The target is the sulfurtransferase complex subunit TusB from a Gammaproteobacteria bacterium.

Target sequence: MVAVLHVVANPRAIASCLRARASGDAILLIGDGVFGVGSVPEEHGLWVLAEDAVERGVGFPADATADYAKFVALVLETDSSVTWS

Starting nanobody, numbered sequentially along the chain: QVQLVESGGGLVQAGDSLRLACAASGITLGLYNVGWFRQAPGKEREYIARIYSDGGSTYYADSVKGRYTISRDNAKNTAYLQMNSLKPEDTANYYCAAKRKSPGREITVADLYWGQGTQVTVSS

Predicted complex (target, then binder):
């Protein structure tokens, strides 16, 4: 179970998000937040909303790929979410 | 065969209220977390509200907090979104989705269902 979902829409918030996250939390990059993908260590729980990254020309790890179905699953199953905008 | 069918959309004036319904068949909706999402033309999809299957936890996006209320009626196998004080920027296709909590530690896309949406248009 993922305790907290960190939804990051602003790449400038990545450092703060990384300081606040706990073991078992997930990070989901959406919108302009996808520009911050290179600043997040490749670890358990990183997700990048693929349509947003593709729209912006941003490359990302294949195993971090979230389609819309995965996005919906993440937001519906986590106990809480924090939005970083 | 699982279906979620949204209803209650329509054309309203700014300041009006609408109640959307998400009627489920083929599943017992009370076992599912239910969420509402919306997408306006040319905009990214927005996650706006969620109610957990246990009835205790709700979530609202800041854009709708205080104006929208999510609820469910398990006897009718239906979830609802009450939308008050509607604004033109609330104009969108509204979708419901239902997800059964994954039994392991990993969140998967199994047991995820969604409807086709209902259009809400708010004129000024």

All structures and binding effects described here come from computation, and none has been measured.

## Design 1

Might N33L, G35D, Y59D and L112I make the starting nanobody, our first template, a weaker binder?

Prediction: Yes, much weaker. In the template, Asn33 hydrogen-bonds to the backbone of target Leu76, Gly35 grazes that leucine, Tyr59 brushes target Ser81 and Thr83, and Leu112 rests on target Ala69 and Val72. The variant cannot be placed reliably, so its contacts are unknown. Still, a leucine side chain cannot replace Asn33's bond, and Asp35 would put charge beside a hydrophobic residue.

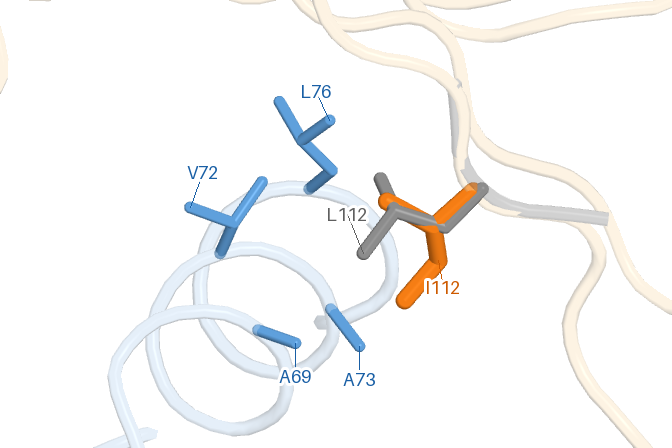
L112I near target Ala69, Val72, Ala73 and Leu76, overlaid on the template's pose, with the old side chain gray, the new one orange and target residues blue. Only one of the repeated predictions is pictured each time, with dashes for its possible hydrogen bonds; a bond that most other predictions lack is treated as absent in the text.

## Design 2

In which direction do K99V, R105K, I107L and A110K push binding?

Prediction: Downward, with the binding position uncertain. The template's Lys99 lies along target Ala73 and Leu76 and forms a salt bridge with Glu77, which valine cannot do. Its Ile107 nestles against target Val2, Ala73, Leu74 and Glu77, where leucine's different branching might fit less well. Binder Arg105 and Ala110 have little or no contact to lose.

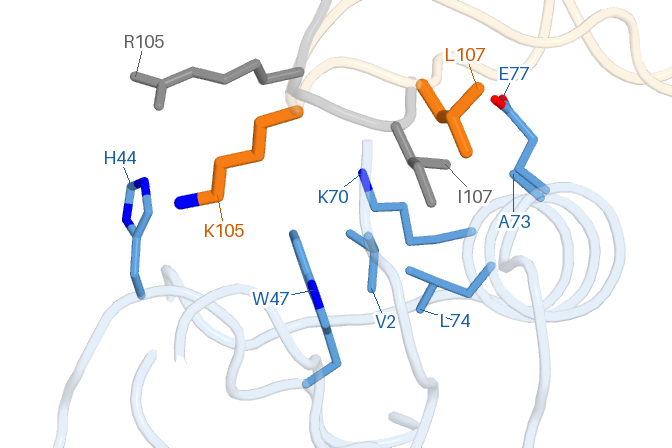
I107L and R105K overlaid on the template's pose, near target Val2, Lys70, Ala73, Leu74 and Glu77.

## Design 3

Are K99V, R100E, S102P and R105K likely to reinforce the interaction?

Prediction: No, they likely undermine it, and no dependable pose emerges. Three substitutions converge on target Glu77. Valine removes the Lys99 salt bridge, Glu100 brings a like charge nearby, and proline lacks the hydroxyl and backbone NH of Ser102, which hydrogen-bonds to Glu77 through both side chain and backbone.

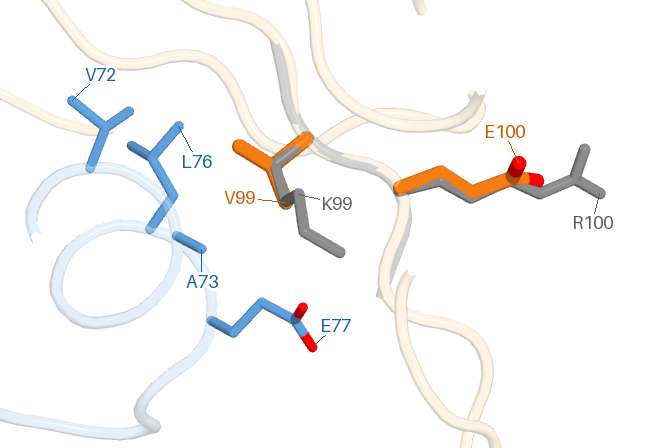
K99V and R100E overlaid on the template's pose, near target Val72, Ala73, Leu76 and Glu77.

## Design 4

What is the expected outcome of V34W, K99V, R105K and L112V?

Prediction: Binding is likely impaired relative to the template. The new contacts are unresolved, but the bridge to target Glu77 is again impossible. Val112 would have less reach toward target Ala69 and Val72, while tryptophan may strain the nanobody where Val34 only skims target Leu76.

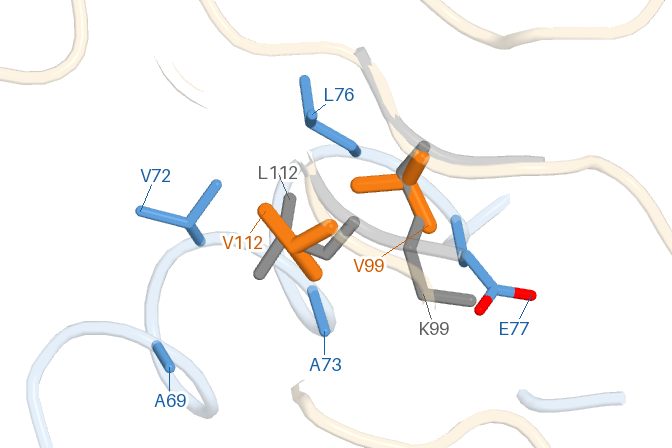
K99V and L112V overlaid on the template's pose, near target Ala69, Val72, Ala73, Leu76 and Glu77.

## Design 5

Could you tell me whether V34M, R50E and S102K weaken binding?

Prediction: Yes, greatly, leaving no trustworthy pose. The template's Arg50 donates hydrogen bonds to the backbone of target Val75 and Thr78. Glutamate cannot donate them and may be repelled by target Asp79. Binder Ser102 also loses the hydroxyl that engages target Glu77, while Met34 replaces a marginal contact.

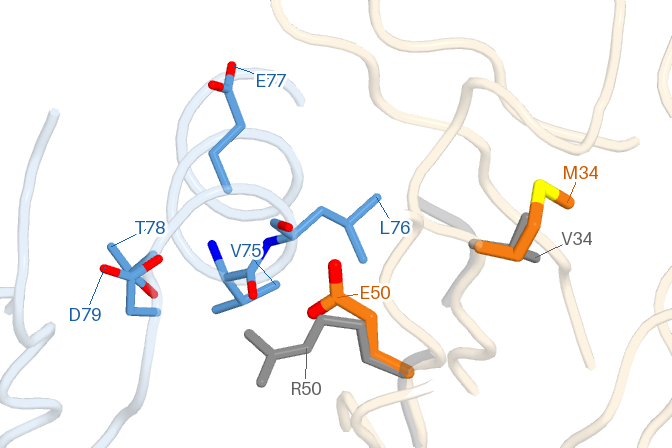
R50E and V34M overlaid on the template's pose, beside target Val75 through Asp79.

## Design 6

Which way do Y59V, A98L, S102F and R105Y move binding?

Prediction: Sharply downward, with the complex poorly defined. Of the four template residues, only Ser102 makes substantial contact. Phenylalanine cannot reproduce its side-chain bond to target Glu77, and the added bulk at binder positions 98 and 102 may cause crowding.

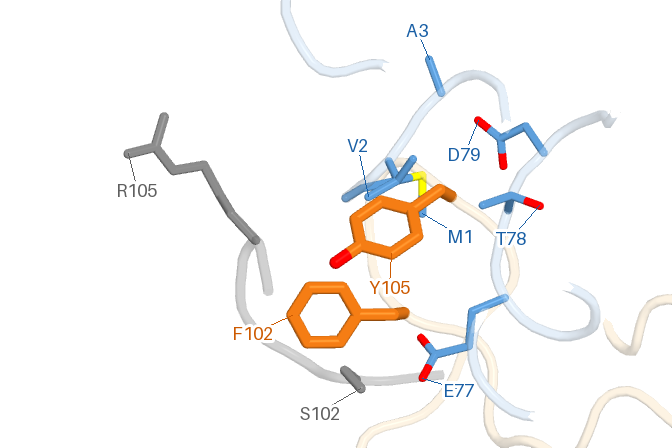
S102F and R105Y overlaid on the template's pose, near target Met1, Val2, Glu77 and Asp79.

## Design 7

Should R50L, I107P and V109P strengthen the interaction?

Prediction: No, they likely weaken it, and the pose is uncertain. Leucine forfeits the side-chain donors of binder Arg50. In the CDR3 loop, Ile107 makes a backbone hydrogen bond to target Lys70, and Val109 leans on target Ala69 and Lys70. Prolines remove backbone NH groups and could reshape this stretch.

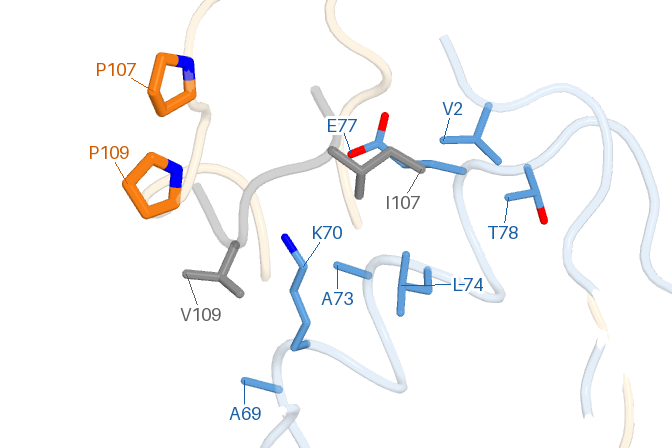
I107P and V109P overlaid on the template's pose, near target Ala69, Lys70, Ala73, Leu74 and Glu77.

## Design 8

How are Y52R, S57N and L112I expected to compare with the template?

Prediction: Binding is likely improved, and this design becomes the template. Tyr52 bonded to target Thr78 and Asp79; Arg52 instead bonds to the backbone of Glu77 and Thr78, where a positive donor suits the acidic surroundings. Asn57 turns a glancing contact into a hydrogen bond with the target's Asp79 backbone, and binder Tyr59 gains one to target Thr83.

Ile112 shifts from target Ala69 and Val72 to Val72 and Ala73, while binder Trp114 loses contact with Ala69. The added polar bonds may explain the gain, but no substitution is tested alone.

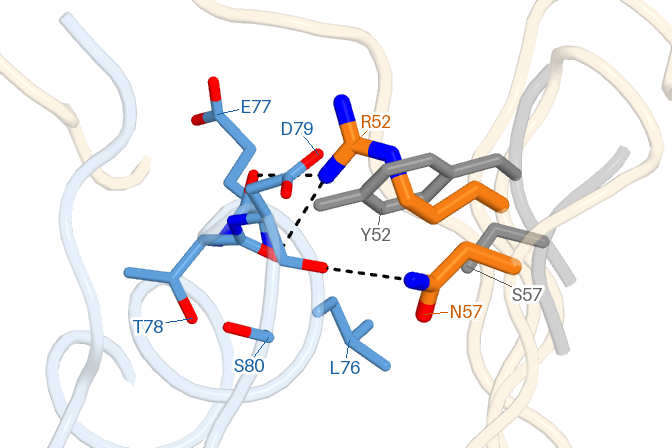
Y52R and S57N beside target Leu76 through Ser80.

## Design 9

I wonder, do Y59Q, S102K and V109S make this a weaker binder?

Prediction: Yes, weaker. Gln59 touches target Ser81 but loses the bond to Thr83. Lys102 keeps only the backbone bond to target Glu77, suggesting that opposite charge does not replace a well-placed hydroxyl. Ser109 retains target Ala69 but releases Lys70. Binder Tyr47 and Arg52 also lose bonds to the target backbone, which new contacts elsewhere apparently fail to offset.

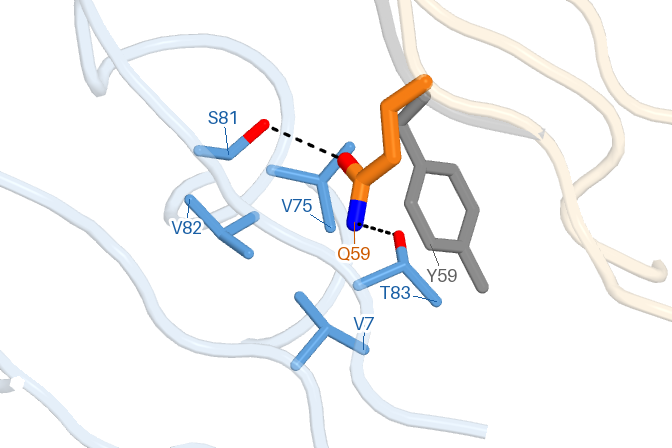
Y59Q near target Val75, Ser81 and Thr83, with the template overlaid on the new pose.

## Design 10

In which direction do N33H, K99R, T108R and I112L shift binding?

Prediction: Far downward, without a reliable pose. Histidine may not reproduce the bond from binder Asn33 to target Leu76. Arg99 keeps the charge that pairs with target Glu77 but changes its geometry, and Arg108 adds bulk where contact was faint. Leu112 merely restores the starting residue.

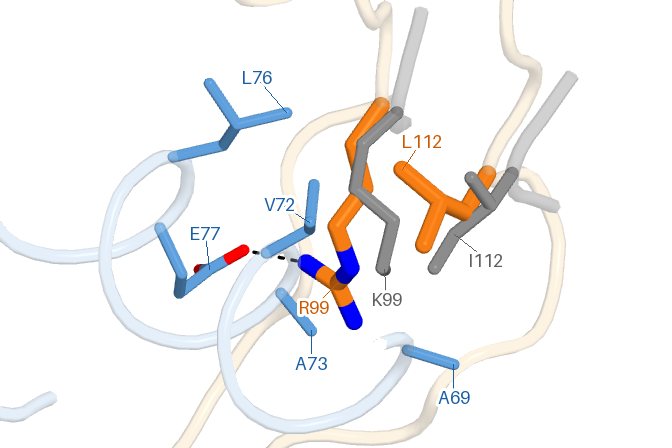
K99R and I112L near target Ala69, Val72, Ala73, Leu76 and Glu77.

## Design 11

Is the interaction likely to be reinforced by G35I, Y59L, S102P and I112L?

Prediction: No, it is likely badly undermined, and the binder's placement is unclear. Leu59 and Pro102 remove the hydroxyls that bond to target Thr83 and Glu77. Ile35 adds a branched side chain close to target Leu76, where glycine may be preserving needed space.

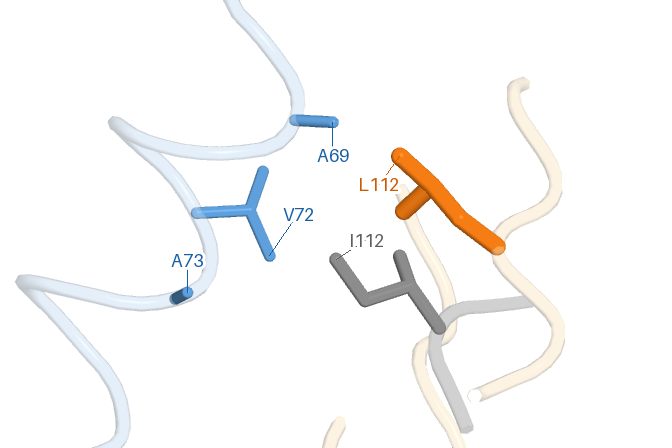
I112L near target Ala69, Val72 and Ala73.

## Design 12

What binding outcome is expected from R50Y, K99R and I112E?

Prediction: Likely severe impairment, with no settled pose. The template's Arg50 bonds to the backbone of target Val75, Leu76 and Thr78, a network tyrosine's lone hydroxyl is unlikely to match. Glu112 would press charge against nonpolar target Val72 and Ala73, and Arg99 may alter the pairing with Glu77.

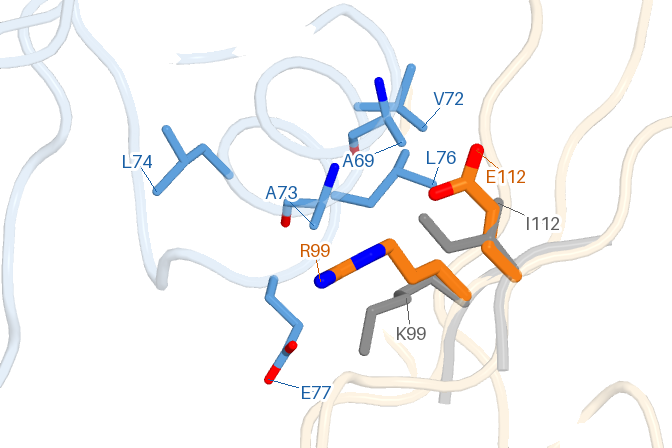
K99R and I112E overlaid on the template's pose, near target Val72, Ala73, Leu76 and Glu77.

## Design 13

Would R50K, Y59N, A97N and S102R leave the binder weaker?

Prediction: Yes, far weaker, and its contacts cannot be assigned. Lys50 keeps the charge but lacks arginine's broad array of donors for the target backbone. Asn59 may fall short of target Thr83, Arg102 replaces the compact partner of target Glu77, and Asn97 adds polarity near target Leu76.

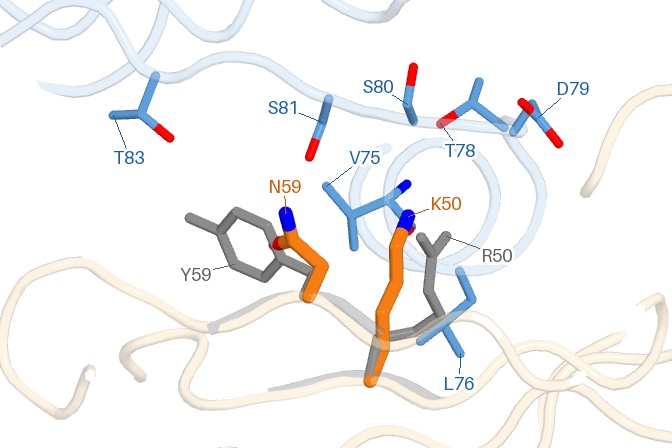
R50K and Y59N overlaid on the template's pose, near target Val75, Thr78, Asp79, Ser81 and Thr83.

## Design 14

Where do N33Y, R50S and S102R take binding?

Prediction: Steeply downward, with no convincing pose. All three template residues hydrogen-bond to the target between Val75 and Thr78. Their replacements can also donate bonds, but Ser50 is much shorter and Tyr33 and Arg102 much longer, so reach probably matters alongside polarity.

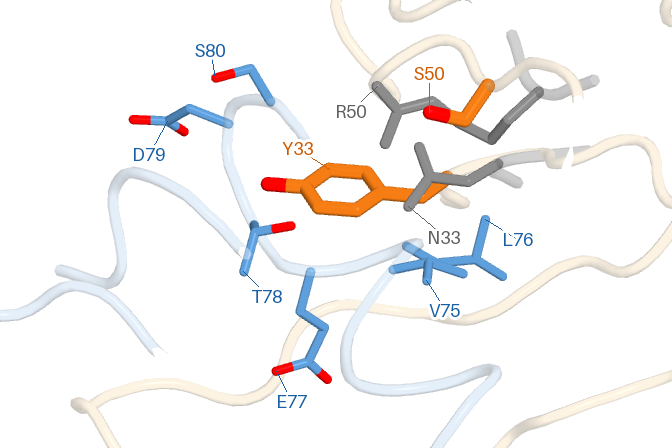
R50S and N33Y beside target Val75 through Ser80.

## Design 15

Are K99V, R100E, T108S and I112A likely to tighten the interaction?

Prediction: No, they likely loosen it greatly, leaving the pose in doubt. Val99 and Glu100 again remove positive charge near target Glu77. Ala112 would cover less of target Val72 and Ala73 than isoleucine, while Ser108 trims a residue with little contact.

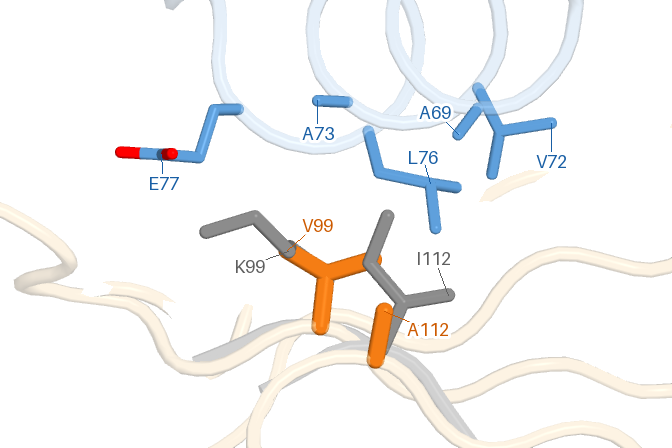
K99V and I112A overlaid on the template's pose, near target Val72, Ala73, Leu76 and Glu77.

## Design 16

How should R50G, S102Q and I112P fare against the template?

Prediction: Binding is likely much impaired, and no firm pose is found. Glycine deletes the binder side chain that grips the target backbone around Leu76. Gln102 may be too long to copy serine's bond to target Glu77, and Pro112 could distort the loop over target Val72 and Ala73.

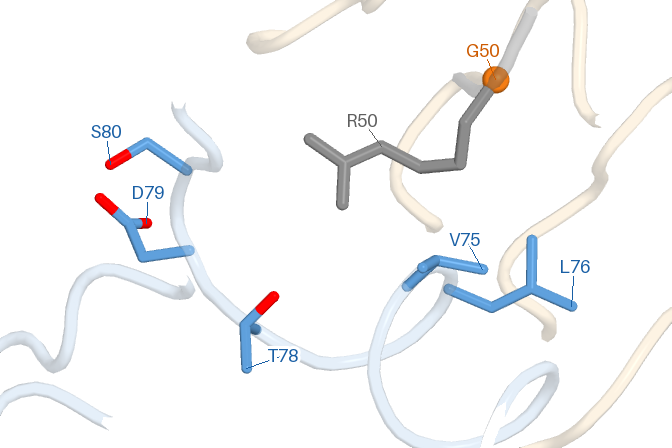
R50G overlaid on the template's pose, near target Val75, Leu76, Thr78 and Asp79.

## Design 17

Might R52S, N57K, R105S and V109S make this a weaker binder?

Prediction: Not weaker; far stronger, in fact, and this becomes the template. Ser52 gives up arginine's bonds to target Glu77 and Thr78 and makes no lasting contact. Lys57 lies against target Asp79 instead of bonding to its backbone. Binder Arg50 trades its bonds to target Val75 and Thr78 for a salt bridge with Asp79, perhaps because the smaller Ser52 leaves room.

Ser105 forms a backbone-to-backbone hydrogen bond with target Met1, where arginine had no steady contact, and binder Tyr59 settles against target Ser81. Ser109 keeps only target Ala69, as in the weaker Design 9. The gain belongs to the combination, plausibly through the Asp79 and Met1 contacts.

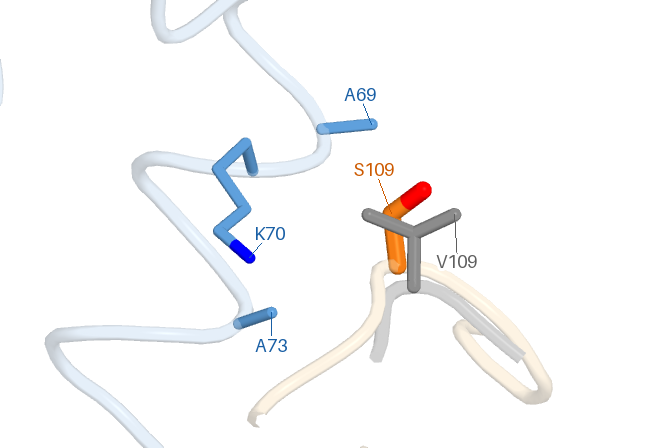
V109S near target Ala69, Lys70 and Ala73.

## Design 18

In which direction do S105L, S109I and I112Y push binding?

Prediction: Far downward. Leu105 keeps the backbone bond to target Met1, Ile109 adds target Lys70 to its Ala69 contact, and Tyr112 covers target Ala69 and Val72 rather than Ala69 and Ala73. These contacts do not explain so large a drop, though the extra bulk may fit poorly.

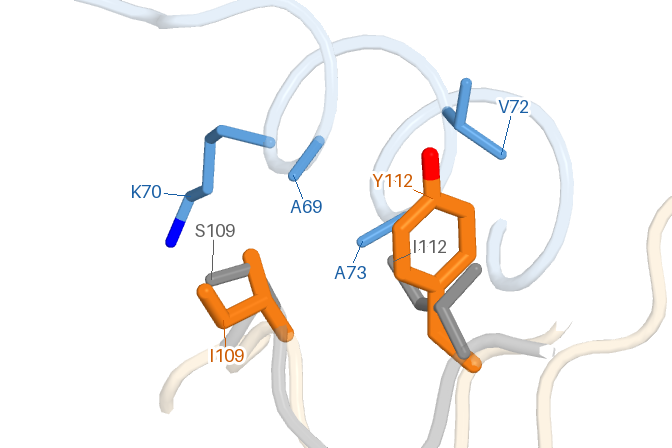
I112Y and S109I near target Ala69, Lys70, Val72 and Ala73.

## Design 19

Are V34L, G35I and S105F likely to reinforce the interaction?

Prediction: No, they likely undermine it severely, and the pose is unresolved. Leu34 and Ile35 enlarge binder residues at the edge of target Leu76, possibly crowding it. Phe105 could in principle keep the backbone bond to target Met1, but its ring may disturb the loop.

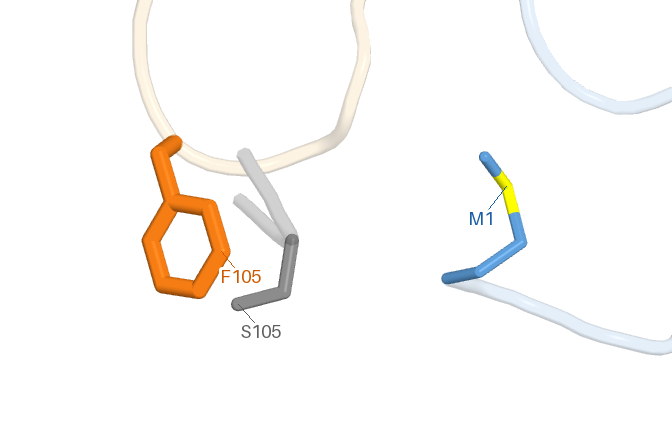
S105F overlaid on the template's pose, near target Met1.

## What the predictions favor

Design 17 is the best overall, carrying Y52S, S57K, R105S, V109S and L112I relative to the start. It is predicted to bind far better, with moderate confidence in its modelled interface.

Final sequence: QVQLVESGGGLVQAGDSLRLACAASGITLGLYNVGWFRQAPGKEREYIARISSDGGKTYYADSVKGRYTISRDNAKNTAYLQMNSLKPEDTANYYCAAKRKSPGSEITSADIYWGQGTQVTVSS

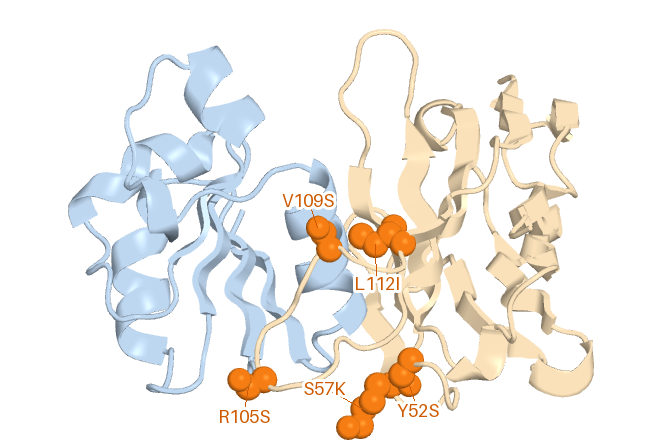
The final complex, with the target pale blue, the binder pale orange and side chains that differ from the start as orange spheres.

The predictions favor hydrophobic cover for the target helix spanning Tyr68 to Glu77, supplied by binder Phe37, Tyr47, Ile107 and Ile112. At the helix's end, they favor donors of the right length: binder Asn33 and Arg50 for the Leu76 backbone, and Tyr47 for that of Val75. Target Glu77 pairs with binder Lys99 and the small, polar Ser102, while target Asp79 suits the positive Arg50 and Lys57. At the edges, binder Tyr59 offers its hydroxyl to target Thr83, and the Ser105 backbone meets target Met1.

Because substitutions always come in groups, individual preferences remain inferences. The predictions disfavor replacing binder Arg50, Lys99 or Ser102, even with similar residues, as well as enlarging positions 33 to 35, putting proline in CDR3, and adding negative charge near the target's acidic residues or hydrophobic helix face.